The target is the sulfur carrier protein ThiS from Pseudomonadota.

Target sequence: MRNTAETAAGHIRVNGEERPVDGPLTVADLVAALDMTQRRIAVEINGRIVARSGFAHSVIVPGDRVEIVVAVGGG

Starting nanobody, numbered sequentially along the chain: EVQLVESGGGLVQAGESLRLSCAASGSISGVLSMGWYRQPPGKQREGVAAITGHGLTSYAESVKGRFAISKANAKNTVYLQMNSLRPEDTAVYYCKVSDLKGFYWGQGTQVTVSS

A model of the two together, with the target as the first chain:
């Protein structure tokens, strides 16, 4: 039997800070929780760039590192 | 402040079904996920199922195919449909709401499955 005990409280790292999570989430979920849906942002998961078109389908799992950068000059 | 009200627990025989509900009240901004944990007798609390705001679900392997989590977005309510219950599913079931800063727990509802 495969143990999924990580569905107990786990963490992701967002811009260097540990954040508790209950399990996998999408980039869209994270962006919405941060109230950044309408912002021009760049997102990386573990060093891999995630295009905005992929936010709804790109999954973040406990243990992942996420970098979010707000674009200020690209208007 | 968020308050969580659980319902639907009880005593059933193996093979039967139960549906748990957890209604969240208060201002809920920045919620990342809602879900269910359980604490079997004499054991540590373990995750059962979770659903994110976008609707991504996750399940413990021991309940996959038997339990289904769902959400009624307009009512801030999460449900756990528990089918084909087994005695090892006996536990106190807790609703949990998480945001990026922390979480809220319900009071727990007892589920007892007799053989």
């Amino acid at each position: 039997m495969r143990n999924t005990a990580e569905t107990a409280a786990g963490h992701i790292r967002v811009n260097g800070e540990e954040r508790p999570v209950d399990g996998p989430l999408t980039v869209a979920d994270l962006v919405a929780a941060l109230d950044m849906t309408q912002r021009r942002i760049a997102v990386e998961i573990n060093g891999r760039i995630v295009a905005r078109s992929g936010f709804a389908h790109s999954v973040i799992v406990p243990g992942d590192r996420v970098e979010i950068v707000v674009a200020v000059g690209g208007g | 402040e968020v308050q969580l009200v659980e319902s639907g627990g009880g005593l059933v025989q193996a093979g039967e079904s139960l549906r748990l509900s957890c209604a969240a009240s208060g201002s809920i901004s920045g919620v990342l996920s809602m879900g269910w944990y359980r604490q079997p007798p004499g054991k540590q609390r373990e995750g059962v199922a979770a659903i994110t705001g976008h609707g991504l679900t996750s399940y413990a392997e021991s309940v996959k195919g038997r339990f289904a989590i769902s959400k009624a977005n307009a009512k801030n309510t999460v449900y756990l449909q528990m089918n084909s219950l087994r005695p090892e599913d006996t536990a106190v079931y807790y609703c949990k709401v998480s945001d990026l800063k922390g979480f809220y727990w319900g009071q727990g509802t007892q589920v007892t499955v007799s053989s």

All structures and outcomes here are computed rather than measured, so real binding may differ.

The first candidate alters the binder by L32I, and its predicted grip stays about the same. This CDR1 leucine rests against target L25, D29 and A33, while isoleucine keeps only L25. A similarly sized hydrophobic residue seems adequate even with less contact. The starting design remains the parent.

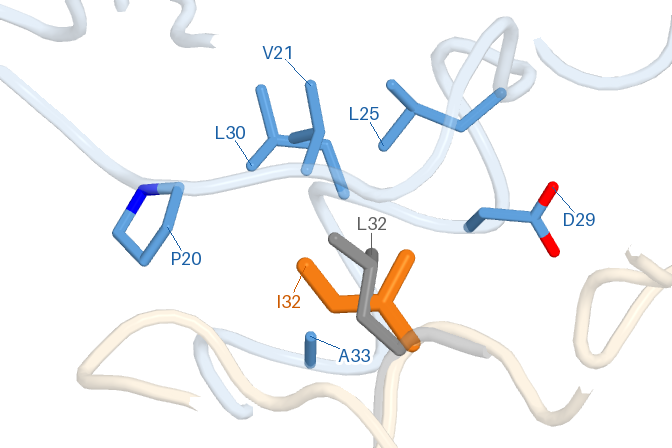
L32I beside target L25, D29 and A33, with the old side chain gray, the new one orange and target residues blue. Here and below, any dashes link polar atoms that lie close in one sampled model; the text follows the consensus of the predictions, so the two can differ.

For T52S+S98Q, predicted binding is lower. In the parent, T52 in CDR2 lies against target L25 and D29 and hydrogen bonds to D29, while S98 in CDR3 hydrogen bonds to target D22. The candidate cannot be placed reliably. Losing threonine's methyl group may matter, but either mutation could be responsible, and neither is kept.

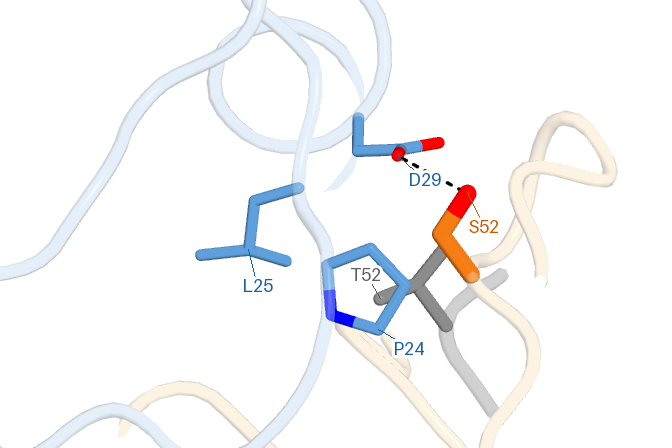
T52S near target P24, L25 and D29.

Under T52L+S58A, interaction is expected to be strongly disfavoured, so the parent stays. No dependable binding geometry emerges. Binder S58, also in CDR2, only grazes target P24, whereas leucine at 52 removes the hydroxyl available to target D29. That makes T52L the likelier culprit, though the pair does not isolate it.

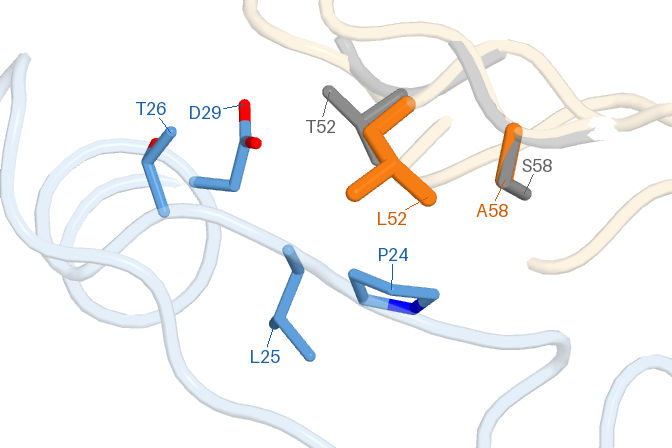
T52L+S58A laid onto the parent's pose, with target P24, L25, T26 and D29.

Altering the binder by L100G leaves its modelled grip roughly as it was. The CDR3 leucine's contact with target A33 and L34 disappears, the binder shifts, and the glycine backbone hydrogen bonds to target R19. The new bond may offset the lost packing. The parent keeps L100.

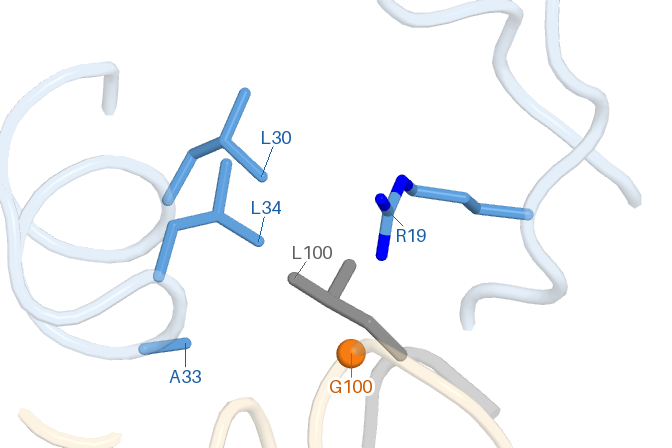
L100G with target R19, L30, A33 and L34.

For A50M+S58A, computed binding is higher, and this becomes the parent. The old CDR2 residues hardly reach the target, with A50 brushing D22 and S58 brushing P24. Now methionine sits against target G23 and alanine against P24. A glycine-proline loop offers exposed backbone and a nonpolar ring, which plausibly suits both replacements.

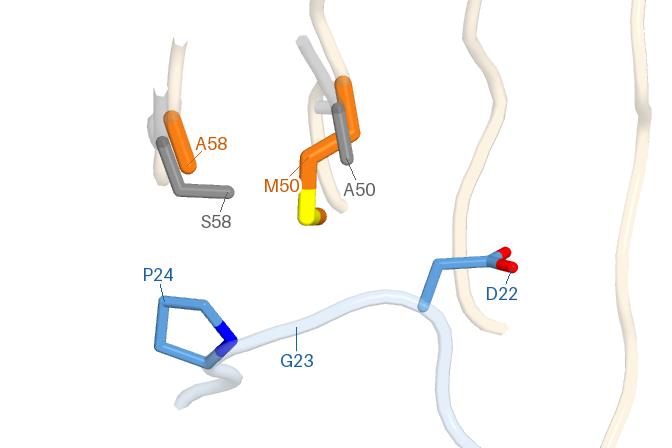
A50M+S58A beside target D22, G23 and P24.

With D99T, interaction is predicted to be favoured, and the mutation is carried forward. The CDR3 aspartate only skims target P20, and threonine has no stable contact. Elsewhere, binder Y37 gains packing against target D22, and binder M50 against P24. Removing a negative charge may help the binder settle near acidic D22, but any such effect is indirect.

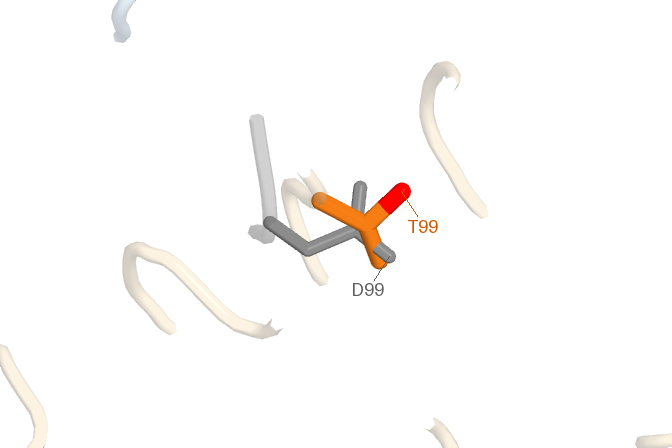
D99T, with no target residue close enough to draw.

The binder is altered by S98K, which loosens its predicted grip. Lysine lies along target P20 and D22, giving up serine's hydrogen bond to D22 without forming a salt bridge. Binder S33 also loses its hydrogen bond to D22, while binder Y37 and L32 lose packing against D22 and L30 respectively. The long side chain seems to unsettle its neighbours, and it is dropped.

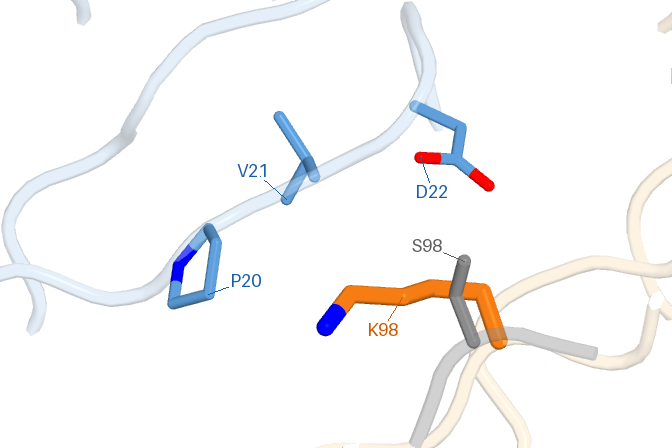
S98K with target P20, V21 and D22.

For G53V+S98Q, modelled binding is higher, giving a new parent. Position 53 in CDR2 keeps its backbone hydrogen bond to target D29. Glutamine at 98 trades the hydrogen bond to target D22 for packing against P20 and D22, much as lysine does but without the charge. The gain could come from either mutation. Since Q98 is accommodated here, T52S looks more suspect in the earlier pair.

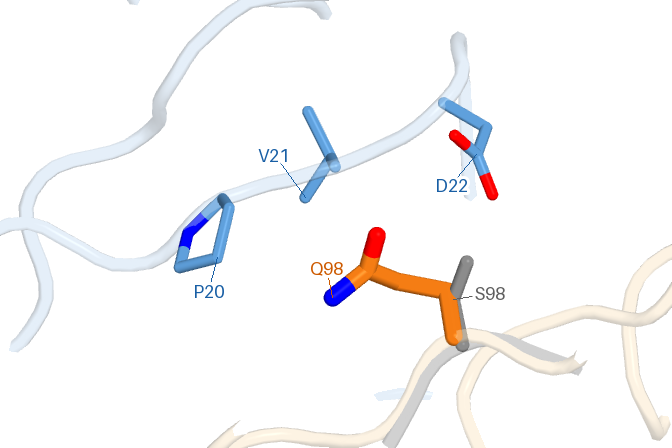
S98Q with target P20, V21 and D22.

Under S33R, interaction is expected to be heavily disfavoured. In this parent the CDR1 serine is only marginally in touch with target D22. Arginine adds a salt bridge to D22, packing, and hydrogen bonds to the backbone of D22, G23 and P24, while binder Q98 gains a bond to the target P20 backbone. However, binder M50 comes away from D22 and G23, and binder A58 from P24. Arginine may be crowding out packing that matters more than its polar contacts. S33 stays.

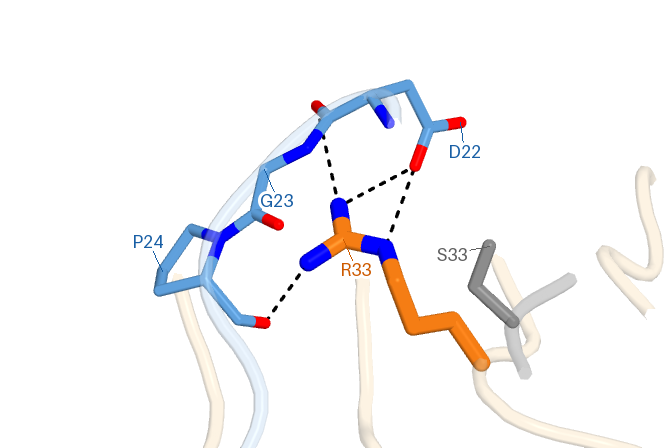
S33R beside target D22, G23 and P24.

Changing the binder by A58D keeps its computed grip about level. Alanine contacts target E6, T7 and P24, while aspartate retains only P24. An acid near E6 might seem costly, and the contacts do not explain why it is tolerated. The parent keeps alanine.

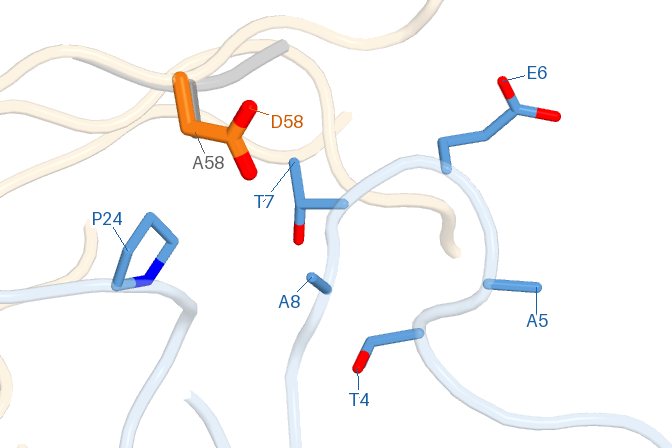
A58D with target T4 through A8 and P24.

For T52K+K101Q, predicted binding is far lower, and both mutations are discarded. The candidate has no trustworthy placement on the target. K101 in CDR3 scarcely meets target R19, so the more plausible problem is a long lysine where T52 fits against target L25 and D29, despite the complementary charge. K101Q cannot be ruled out.

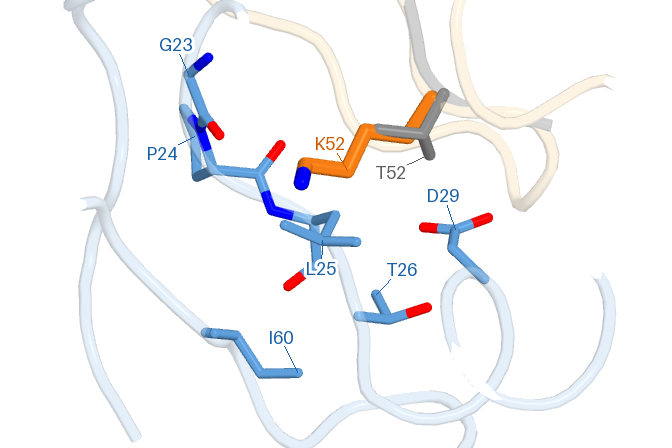
T52K laid onto the parent's pose, near target P24, L25, T26 and D29.

With F103S, modelled interaction is favoured, and this candidate takes over as parent. Neither residue at this CDR3 position makes a lasting contact with the target, so contacts do not explain the gain. An effect on the loop's shape is possible.

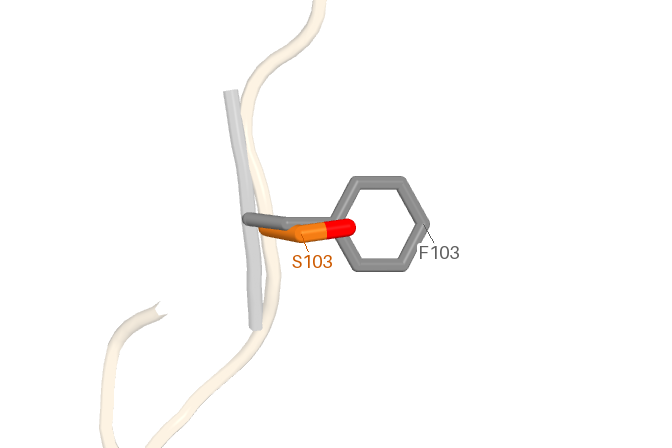
F103S, with no target residue near enough to show.

Altering the binder by L32V+T52Y greatly loosens its predicted grip, and the parent stands. Binder L32 normally nestles against target L30 and A33, with T52 bonded to target D29, but the candidate finds no reliable arrangement. Tyrosine may be too bulky, valine too short, or both.

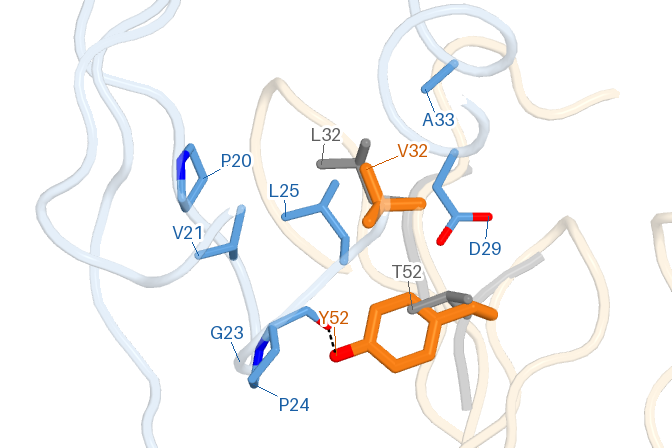
L32V+T52Y near target V21, P24, L25, D29 and A33.

For H54L+A58S, computed binding is lower, so neither is kept. Leucine at 54 in CDR2 preserves packing against target A28 and D29 and the backbone bond to D29, but cannot make histidine's side-chain hydrogen bond. Serine at 58 loses target E6 and T7 and only brushes P24. Binder M50 also leaves T7, and binder Y59 loses its backbone pairing with target A5 and T7. Losses at either site could account for the drop.

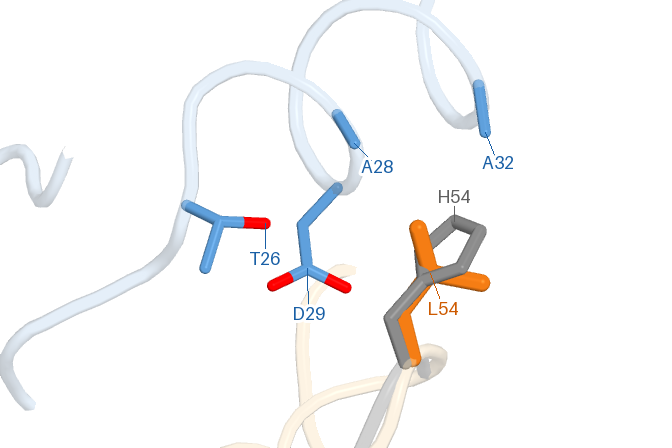
H54L beside target T26, A28, D29 and A32.

Under L32F, interaction is predicted to be sharply disfavoured, and leucine stays. Phenylalanine keeps target L30 and A33 and also reaches R19, V21 and L25. The wider contact does not explain the result, though the ring may be too large for a spot that accepts leucine or isoleucine.

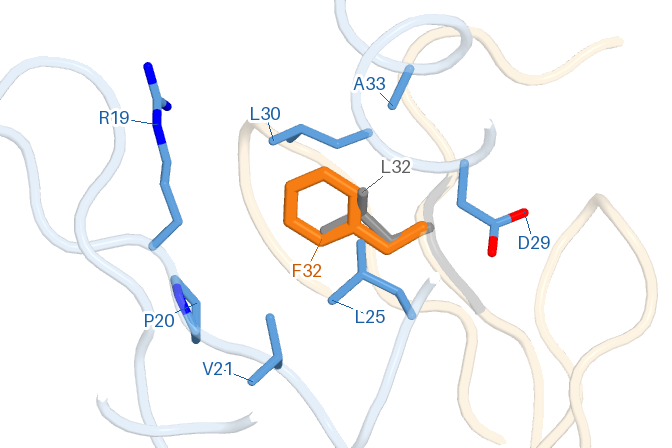
L32F among target R19, V21, L25, L30 and A33.

The binder is altered by M50A, and its modelled grip loosens. Methionine spans target T7, D22, G23 and P24, whereas alanine hardly reaches T7 and D22, and binder A58 loses P24 as well. This lone reversal supports a contribution from methionine itself, probably through filling space beside the loop. M50 is retained.

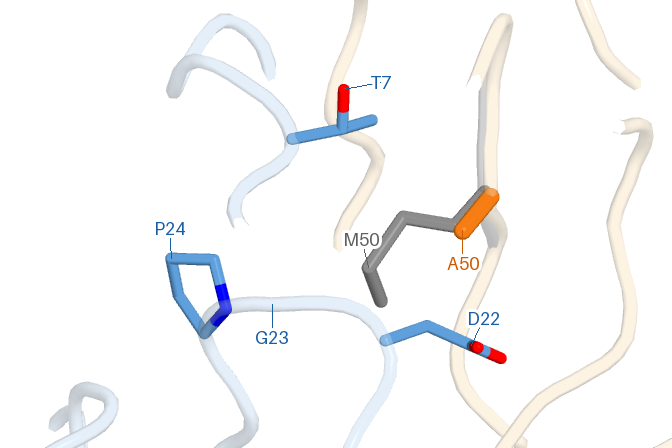
M50A with target T7, D22, G23 and P24.

The best design overall carries A50M+G53V+S58A+S98Q+D99T+F103S. It is predicted to bind far better than the starting nanobody, with a confidently modelled interface.

Final sequence: EVQLVESGGGLVQAGESLRLSCAASGSISGVLSMGWYRQPPGKQREGVAMITVHGLTAYAESVKGRFAISKANAKNTVYLQMNSLRPEDTAVYYCKVQTLKGSYWGQGTQVTVSS

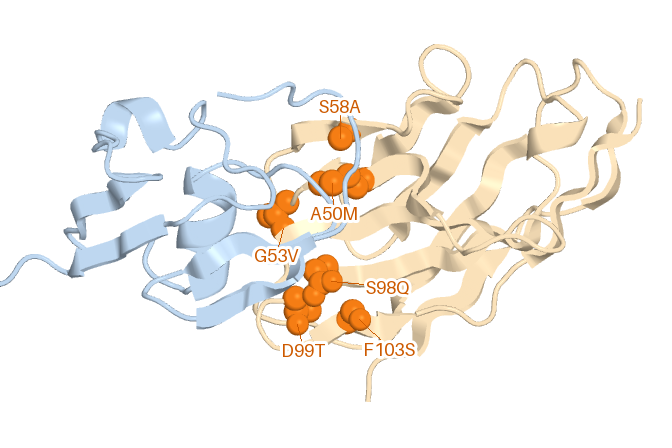
The whole final complex, with the target pale blue, the binder pale orange and side chains that differ from the start as orange spheres.

The predictions favour a binder that gives target D22 and D29 polar partners and covers the stretch between them with nonpolar side chains. For D22, that means hydrogen bonds from binder S33 and Y37 and a salt bridge from K96. For D29, it means a compact threonine at 52 and a hydrogen-bonding histidine at 54. Between them, long, flexible M50 and aliphatic L56 cover the target loop around P24, alongside alanine at 58, where aspartate is also tolerated.

Around that core, binder Y59 pairs its backbone with target A5 and T7, neutral Q98 lies against target P20, and a leucine-sized residue at 32 suits the surface near target L30 and A33. Binder L100 reaches target A33 and L34, though its side chain appears dispensable. Threonine at 99 and serine at 103 are favoured without steady contact.

The predictions argue against phenylalanine at 32, arginine at 33, alanine at 50 and lysine at 98. They also discourage replacing T52, since every candidate doing so fares worse, although always alongside another mutation. Extra contacts alone are a poor guide here, as both S33R and L32F add them while greatly weakening predicted binding.